# Shaping an antibody Fv against an excisionase

A tyrosine in a loop just ahead of a helix is the landmark of this site, with hydrophobic side chains nearby and charged ones around them. The target is an excisionase from Hyphomicrobiales, possibly just one domain of it, and the binder is an antibody Fv. Every structure and every conclusion about binding here comes from computational prediction, with nothing measured.

Target sequence: MNTVQNDAVAYSVADAARVSGMGRSTVYNAISAGELKARKLGKRTVVLRTDLEEWLAGAPIYSAETKADCPANRAA

Starting design: VH: QVQLVQSGGGLVQPGGSLRVSCAASGFTFNDYSMDWVRQAPGKGFEWVGRSIFFGNRSTTEYAASVRGRFTISRHTSEDLLYLELNTVKTEDTAVYFCARLGPPGLVLGNNEESEAIWGQGTMVTVSS VL: DIQMTQSPSSVSASVGDRVIITCRASQGIDFELAWYQQKPGRAPRLLIYDADDLASGVPSRFSGRGSGTEFTLTINSLQPEDFATYYCQQEFGVPLTFGGGTKVEIK

Co-folded model of the target and the binder:
């Protein structure tokens, strides 16, 4: 059973940085660049949990296999 | 009724351990950051740490003065917040408050009251 | 860490007086400042949040002002129940930090 009573939980920028493992400036830079949605609630800037999850899920996937296609430079 | 009710506390020797508890009611516990704040006798306040819920897990942050010695945790099905004090020092003597100090209100127009609330405080005395 | 400097440390005042308490932050904190009242043996009571928003049930003789680094709490027409210690607290960054307090005493 899925009882999702508060999927609209919001975080302060400081808390968003903590839960994402990023620095505060990194989160602000992502907001400024339009990569992470932010909202004003009165005087505060907040980040919705769902938008934070979407931003993190959009980060590039690191894989050793994607590195395996490095072009061979055989000029020598 | 939105409230935080604390229990535990008491006397502990230096180097010892103690747990204080905080029972939340009247609000959706897992949706809010929860804090511990302490006040030494006759002194001001010092923030101790914060528990932040993200997805189905809590993440914690600590003041430098207690990092590595104190642990904040939640029992989410029973709406309990814990502070475990380990390797305590005499300077840890204080009244410990649990508090909901997260952002006021909920985004998206939820009208649930979210103003800061504090527990009644729990005295911890570290003495030989 | 954001240091909060609160002044004065104490005030002797009479009922009906206007009391002004100042709080300065060591760096800009926008409007993210709260004011608390505390009586001996009690938990703090929220008075003002976001610098100038009055908390529920708080009388209108309390008001807050400021942004950035300079903030004030004003008590207009001090009442007998207002003799207490007052603290500012910044919510901009962790660690959360508090001012040193201002004790308002009866003259």
């Amino acid at each position: 059973m899925n009882t999702v009573q508060n999927d609209a939980v919001a975080y302060s920028v400081a808390d968003a940085a903590r839960v994402s493992g990023m620095g505060r400036s990194t989160v602000y830079n992502a907001i400024s660049a339009g990569e992470l949605k932010a909202r004003k609630l009165g005087k505060r800037t907040v980040v919705l949990r769902t938008d934070l999850e979407e931003w993190l899920a959009g980060a590039p996937i690191y894989s050793a296999e994607t590195k395996a296609d490095c072009p061979a430079n055989r000029a020598a | 009724q939105v409230q935080l009710v604390q229990s535990g506390g008491g006397l502990v020797q230096p180097g010892g351990s103690l747990r204080v508890s905080c029972a939340a009611s009247g609000f959706t516990f897992n949706d809010y950051s929860m804090d511990w704040v302490r006040q030494a006798p006759g002194k001001g306040f010092e923030w101790v740490g914060r528990s932040i819920f993200f997805g189905n897990r809590s993440t914690t942050e600590y003041a430098a003065s207690v990092r590595g010695r104190f642990t904040i945790s939640r029992h989410t099905s029973e709406d309990l917040l814990y502070l475990e004090l380990n390797t305590v020092k005499t300077e840890d003597t204080a009244v410990y408050f649990c508090a909901r100090l997260g952002p006021p209100g909920l985004v998206l127009g939820n009208n649930e009251e979210s103003e800061a609330i504090w527990g009644q405080g729990t005295m911890v005395t570290v003495s030989s | 860490d954001i240091q909060m400097t609160q002044s004065p440390s104490s005030v002797s005042a009479s009922v009906g007086d206007r009391v002004i308490i100042t709080c300065r932050a060591s760096q800009g904190i926008d409007f993210e400042l709260a004011w608390y009242q505390q009586k001996p043996g009690r938990a703090p009571r929220l008075l003002i949040y976001d610098a100038d928003d009055l908390a529920s049930g708080v009388p209108s003789r309390f008001s807050g002002r400021g942004s950035g680094t300079e903030f004030t709490l004003t008590i207009n027409s001090l009442q007998p129940e207002d003799f207490a210690t007052y603290y500012c607290q910044q919510e901009f960054g962790v660690p959360l930090t508090f001012g040193g307090g201002t004790k308002v005493e009866i003259k």

Residues are numbered sequentially along each chain, without an antibody numbering scheme. At the outset, heavy-chain CDR-H2 lies against target Y11 and the helix carrying D15, R18 and V19. CDR-H3 reaches toward target A10, while the light chain faces target R24, K43 and R44. Each trial alters the current lead, initially the starting design, and is compared with it.

## The CDR-L1, CDR-L3 and CDR-H3 loops

With light-chain F92Y, the modelled interface is plausibly more stable. The CDR-L3 phenylalanine rests against target R24, whereas the tyrosine only grazes it, and light-chain D53 loses its salt bridge to target K43. These contacts do not explain the gain. This variant becomes the current lead.

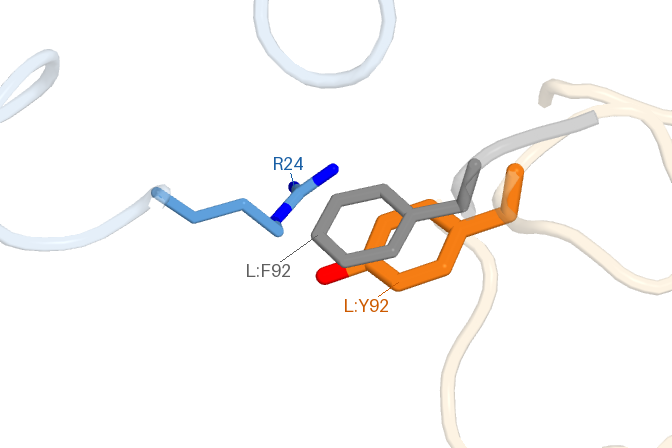
Light-chain F92Y beside target R24, with the old side chain gray, the new one orange and target residues blue. In every panel, a dashed line is a polar contact in that particular model; the discussion ignores those that don't recur across predictions.

Predicted binding strength for light-chain F31H/V94F is much higher. In CDR-L1, the histidine keeps the contact with target K43 but gives up R44. In CDR-L3, F94 reaches target A14, where valine had no steady partner, and plausibly covers that small hydrophobic side chain. Light-chain D53 regains its salt bridge to K43, while light-chain D50 loses a backbone hydrogen bond to it. Neither change can be credited alone, and both are carried forward.

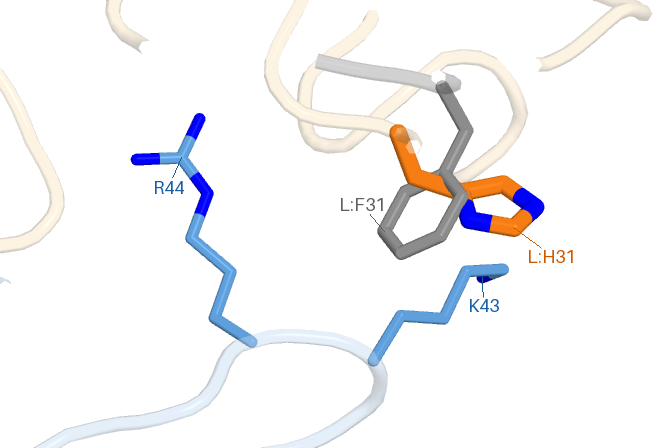
Light-chain F31H with target K43 and R44.

For heavy-chain P103E/L106F, the computed call is unfavorable. Both positions lie in CDR-H3. The glutamate adds a salt bridge to the proline's contact with target R44, but light-chain E91 loses its own, so the arginine may simply have switched partners. F106 leans on target L41, where leucine skimmed the target loop from D7 to A10. The lead stays.

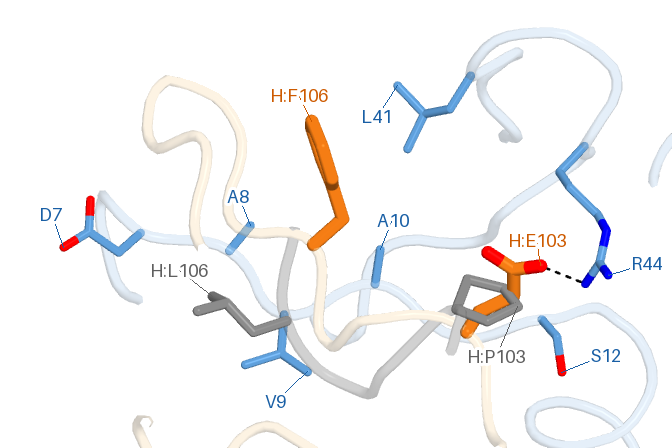
Heavy-chain P103E/L106F with the target's D7 to A10 stretch, L41 and R44.

If the binder takes on heavy-chain N110V with light-chain F94L, its predicted engagement is severely impaired. The variant cannot be placed reliably on the target, so its contacts are unknown. In the lead, N110 merely brushes target V4 while F94 covers A14. Losing the ring is a plausible cause, though this trial does not isolate it.

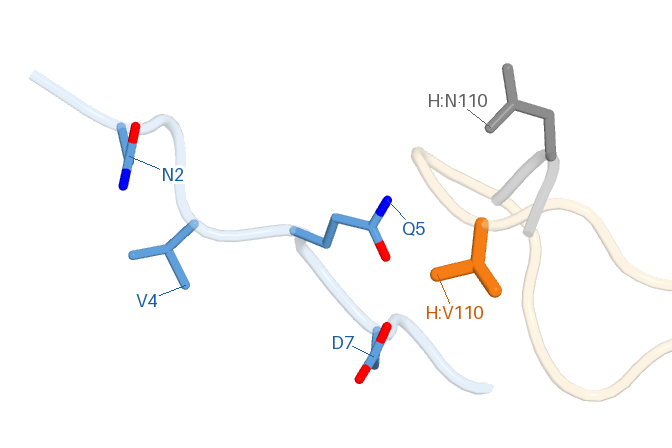
Heavy-chain N110V near target N2, V4, Q5 and D7.

Heavy-chain N110G with light-chain E91D/F94I shows greatly reduced predicted binding, again without a dependable binding position. Aspartate keeps the charge of E91 but may be too short to reach target R44, and isoleucine lacks the broad face that F94 offers A14. Because heavy-chain N110 also changes both times, the case for an aromatic at light-chain 94 is only suggestive.

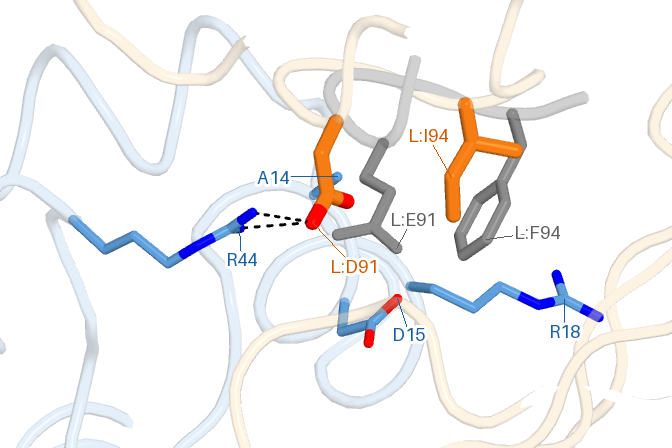
Light-chain E91D/F94I with target A14, D15, R18 and R44.

Following heavy-chain P104G, predicted binding is essentially unaltered. Proline only just meets target A10, and the more flexible glycine makes equally faint contact with A10, S12 and D15. Heavy-chain L108 settles against target L41. The proline ring appears dispensable, but the change is not kept.

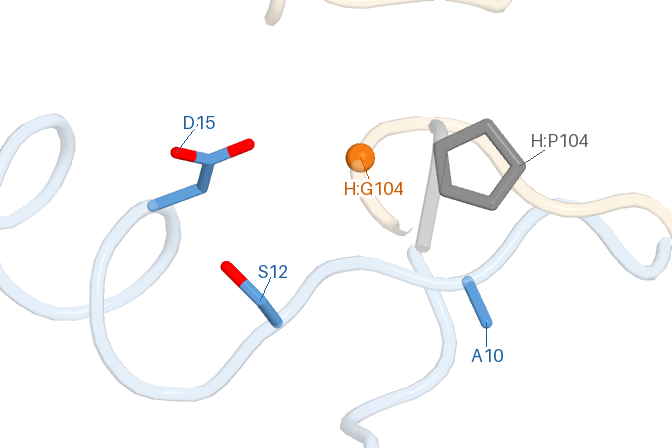
Heavy-chain P104G near target A10, S12 and D15.

## Around target D15, K43 and R44

With heavy-chain R50N and light-chain D52S/Y92V, the modelled interface is plausibly far less stable, and no trustworthy arrangement emerges. In the lead, R50 forms a salt bridge with target D15, and D52 forms one with target K43. Y92 by now lies against target R24 and makes a backbone hydrogen bond to it. Removing complementary charges on both chains, along with a ring, could account for the drop.

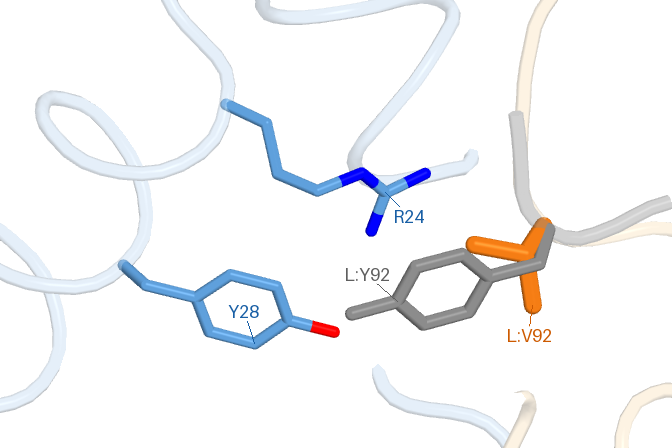
Light-chain Y92V with target R24 and Y28, the variant overlaid on the earlier design's pose.

Predicted binding strength for heavy-chain S33I with light-chain H31S/D53E is much lower, and the placement is too uncertain to read. Isoleucine cannot replace the hydrogen bond from S33, in CDR-H1, to target D15, and it may crowd that carboxylate. The light-chain changes shrink one partner of target K43 and lengthen another, so the cause remains unresolved.

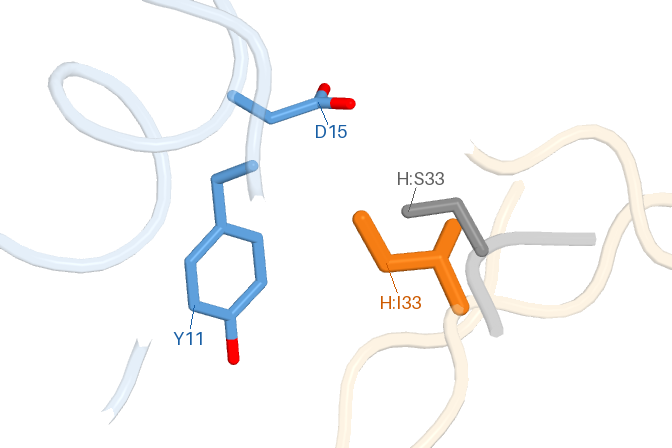
Heavy-chain S33I with target Y11 and D15.

For heavy-chain I52V/G105H with light-chain L33F, the computed call is strongly unfavorable. I52 nestles among target Y11, D15, R18 and V19, but the shorter valine keeps only D15 and V19. Position 105 still just skims target V9 and A10, and light-chain 33 stays out of contact.

Heavy-chain D31 also loses target V9 and its salt bridge to R49, and heavy-chain F54 loses target L56. A new salt bridge from light-chain D30 to target K40 and a contact from light-chain Y92 to target Y28 apparently cannot make up for the looser heavy-chain fit.

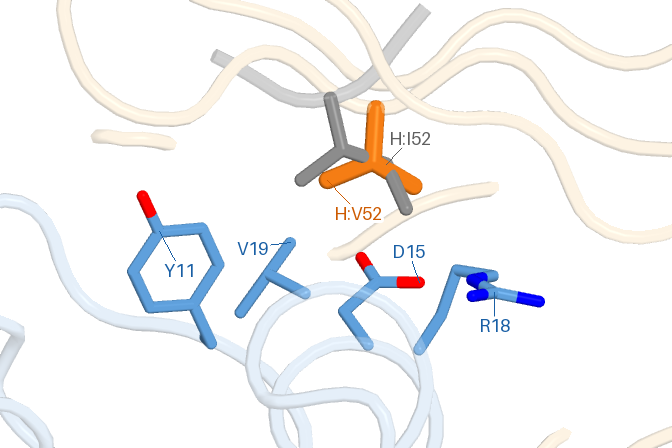
Heavy-chain I52V among target Y11, D15, R18 and V19.

If the binder takes on heavy-chain F53Y with light-chain D50Y, its predicted engagement is impaired. Position 53 keeps its hydrogen bond to target Y11, which runs through the backbone. In CDR-L2, Y50 still touches target R44 but offers a neutral hydrogen bond in place of a salt bridge. Light-chain D53 and E91 also lose their salt bridges to target K43 and R44, respectively. Weaker charge pairing is the likely cost.

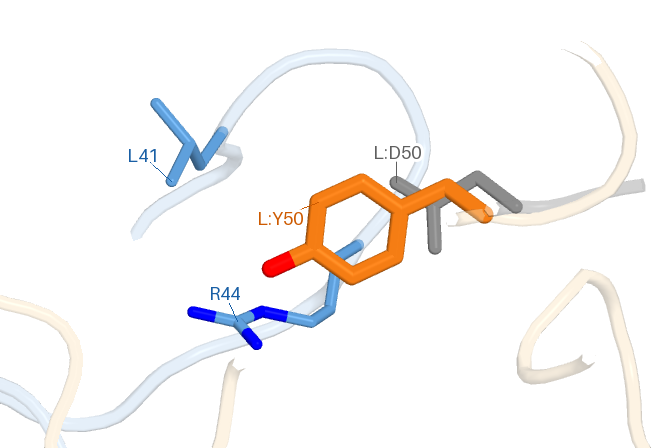
Light-chain D50Y with target L41 and R44.

Heavy-chain F53L with light-chain D50R/Y92L shows sharply reduced predicted binding and yields no credible docked structure. D50R puts a positive charge where an aspartate paired with target R44, which would be expected to repel. The rings beside target Y11 and R24 are removed too, so repulsion may be only part of the explanation.

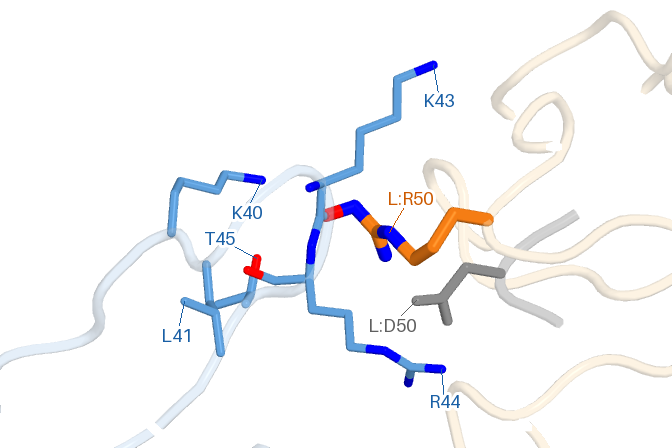
Light-chain D50R near target K40, L41, K43, R44 and T45.

## CDR-H1, CDR-H2 and the target helices

Following heavy-chain F54V, predicted binding is greatly reduced. The CDR-H2 phenylalanine sits in a pocket lined by target Y11, V19, R49, L52, E53 and L56, whereas valine reaches only V19. Heavy-chain D31 also loses target V9 and its salt bridge to R49. As a lone change, this is clear evidence for the position: hydrophobicity seems insufficient without the size to fill the pocket.

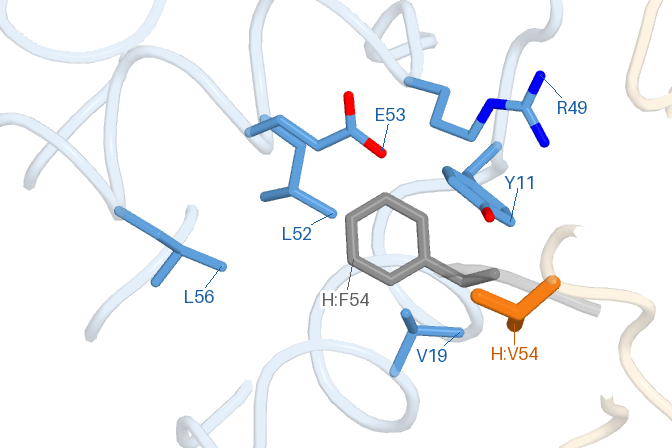
Heavy-chain F54V with target Y11, V19, R49, L52, E53 and L56.

With heavy-chain N30S/S33A/E112D, the modelled interface is plausibly much less stable. Position 30 loses a faint contact with target R49, and position 112 has no steady partner before or after. Alanine lacks the hydroxyl that bonds S33 to target D15 and now only grazes it. That lost bond is the most visible explanation, though it is not tested alone.

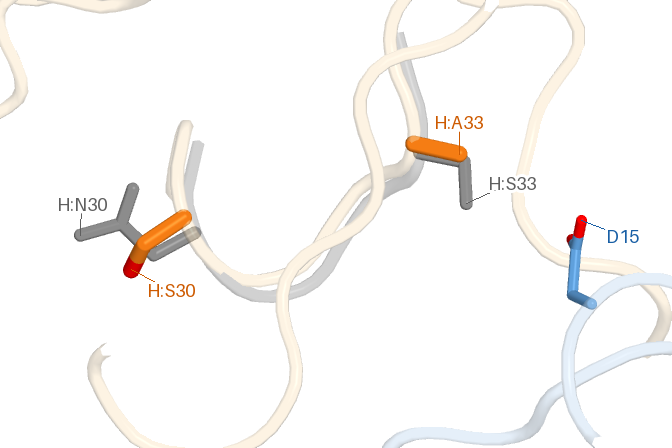
Heavy-chain N30S/S33A, shown with target D15.

Predicted binding strength for heavy-chain I52G/L106S is far lower, with no convincing fit to the target. Glycine removes the side chain wedged among target Y11, D15, R18 and V19, while serine replaces a leucine that only skims D7 to A10. Together with the trial containing I52V, this suggests that position 52 needs its bulk.

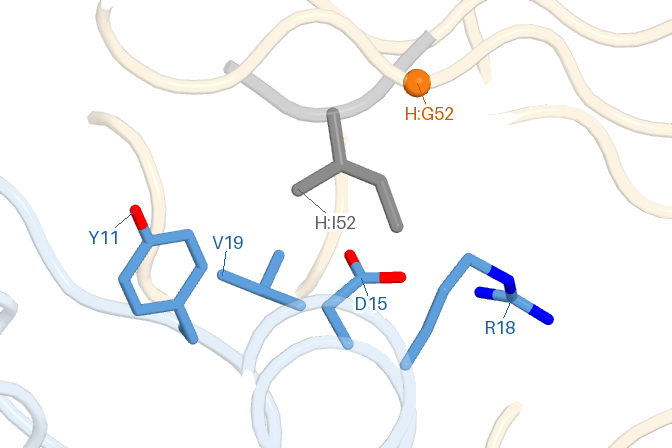
Heavy-chain I52G among target Y11, D15, R18 and V19.

For heavy-chain F54K/L106Y with light-chain G93E, the computed call is strongly unfavorable, and the binder's position is unresolved. In the lead, L106 touches the target lightly and G93 has no steady contact. Lysine at 54 would bring a charge into a largely hydrophobic pocket beside target R49. That is a plausible penalty even with target E53 nearby.

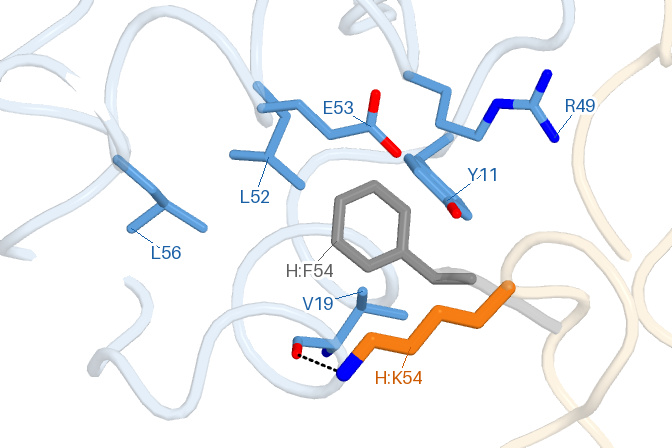
Heavy-chain F54K with target Y11, V19, R49, L52, E53 and L56.

## The target's N-terminal loop and its neighbors

If the binder takes on heavy-chain P104G/L108V with light-chain Y92F, its predicted engagement is enhanced. G104 forms a backbone-to-backbone hydrogen bond with target A10, which proline barely met. V108 rests on target D7 and makes a backbone hydrogen bond to it, replacing leucine's faint contacts with D7, A8, L41 and L48. Heavy-chain P103 and L106 also close in on A10.

Light-chain F92, the starting residue restored, keeps tyrosine's contacts with target R24. Since P104G alone was neutral, the gain seems to need at least one accompanying change, perhaps letting CDR-H3 lie closer along the target loop. All three are carried forward.

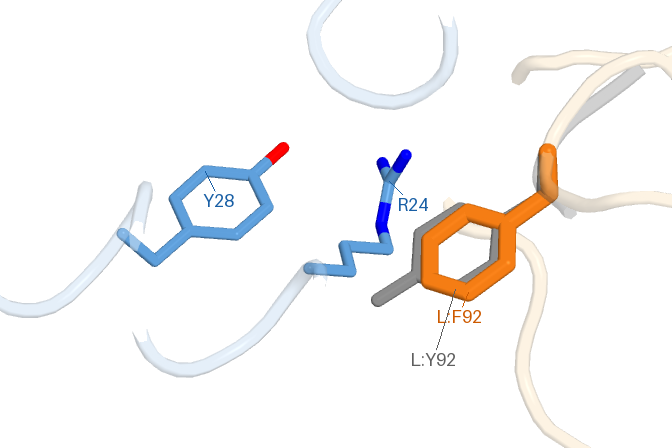
Light-chain Y92F with target R24 and Y28.

Heavy-chain F53L/F54L with light-chain E32L shows much weaker predicted binding. L53 preserves the backbone bond to target Y11, and L54 retains most of the pocket but falls short of L56. Light-chain 32 trades a salt bridge with target R24 for contact with R44.

CDR-H3 shifts as well: heavy-chain P103 moves from target A10 to R44, the backbone bond to A10 passes from G104 to G105 and L106, and L106 loses its bond to target A8. Any of these differences could contribute.

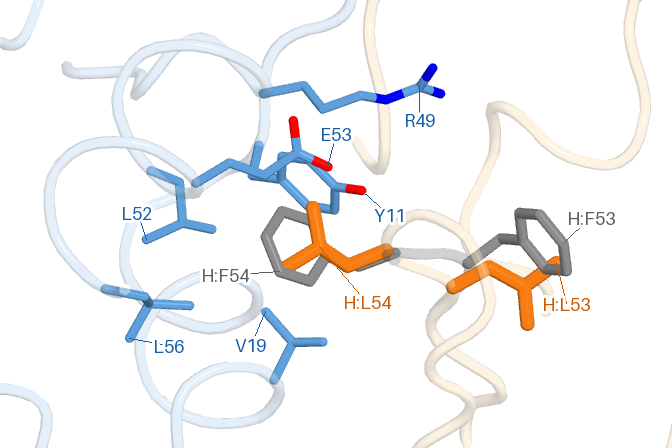
Heavy-chain F53L/F54L with target Y11, V19, R49, L52, E53 and L56.

Following heavy-chain L106F, predicted binding is reduced. In the current lead, leucine bonds backbone to backbone with target D7 and A8 and lies against A8, A10 and L41. Phenylalanine keeps A10 and L41 and adds V46, but its backbone bonds to A10 instead. Heavy-chain P103 and G104 lose their hold on A10. The larger ring appears to shift the loop's alignment, and the change is dropped.

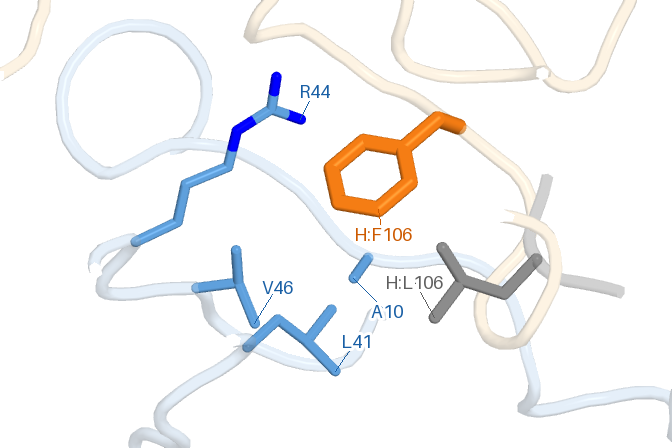
Heavy-chain L106F with target A10, L41, R44 and V46, the old binder overlaid on the new pose.

## What this target wants from a binder

The best design overall carries heavy-chain P104G/L108V and light-chain F31H/V94F. It is predicted to bind far better than the starting design, with moderate confidence in the modelled interface.

Final design: VH: QVQLVQSGGGLVQPGGSLRVSCAASGFTFNDYSMDWVRQAPGKGFEWVGRSIFFGNRSTTEYAASVRGRFTISRHTSEDLLYLELNTVKTEDTAVYFCARLGPGGLVVGNNEESEAIWGQGTMVTVSS VL: DIQMTQSPSSVSASVGDRVIITCRASQGIDHELAWYQQKPGRAPRLLIYDADDLASGVPSRFSGRGSGTEFTLTINSLQPEDFATYYCQQEFGFPLTFGGGTKVEIK

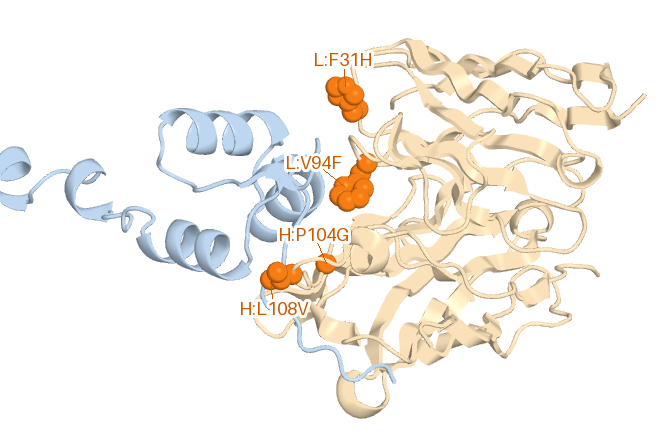
The whole final complex, with the target pale blue, the binder pale orange and side chains that differ from the start as orange spheres.

The predictions most clearly favor a large hydrophobic side chain at heavy-chain 54, with phenylalanine filling the pocket beside target Y11. Along the target's D7 to A10 loop, they favor close backbone pairing through heavy-chain G104, L106 and V108, with leucine preferred to phenylalanine at 106.

Other preferences rest on combined changes and are less certain. The predictions favor isoleucine at heavy-chain 52, and a hydroxyl at heavy-chain 33 and a positive charge at heavy-chain 50 for target D15. On the light chain, they favor aromatics at 92 and 94 against target R24 and A14, histidine at 31 beside K43, and acids at 32, 50, 52 and 53 facing R24, R44 and K43.

The changes to avoid, by these predictions, are shrinking or charging the hydrophobic CDR-H2 anchors, stripping target D15 of its polar partners, and putting neutral or positive residues in place of the acids that face the target's basic side chains.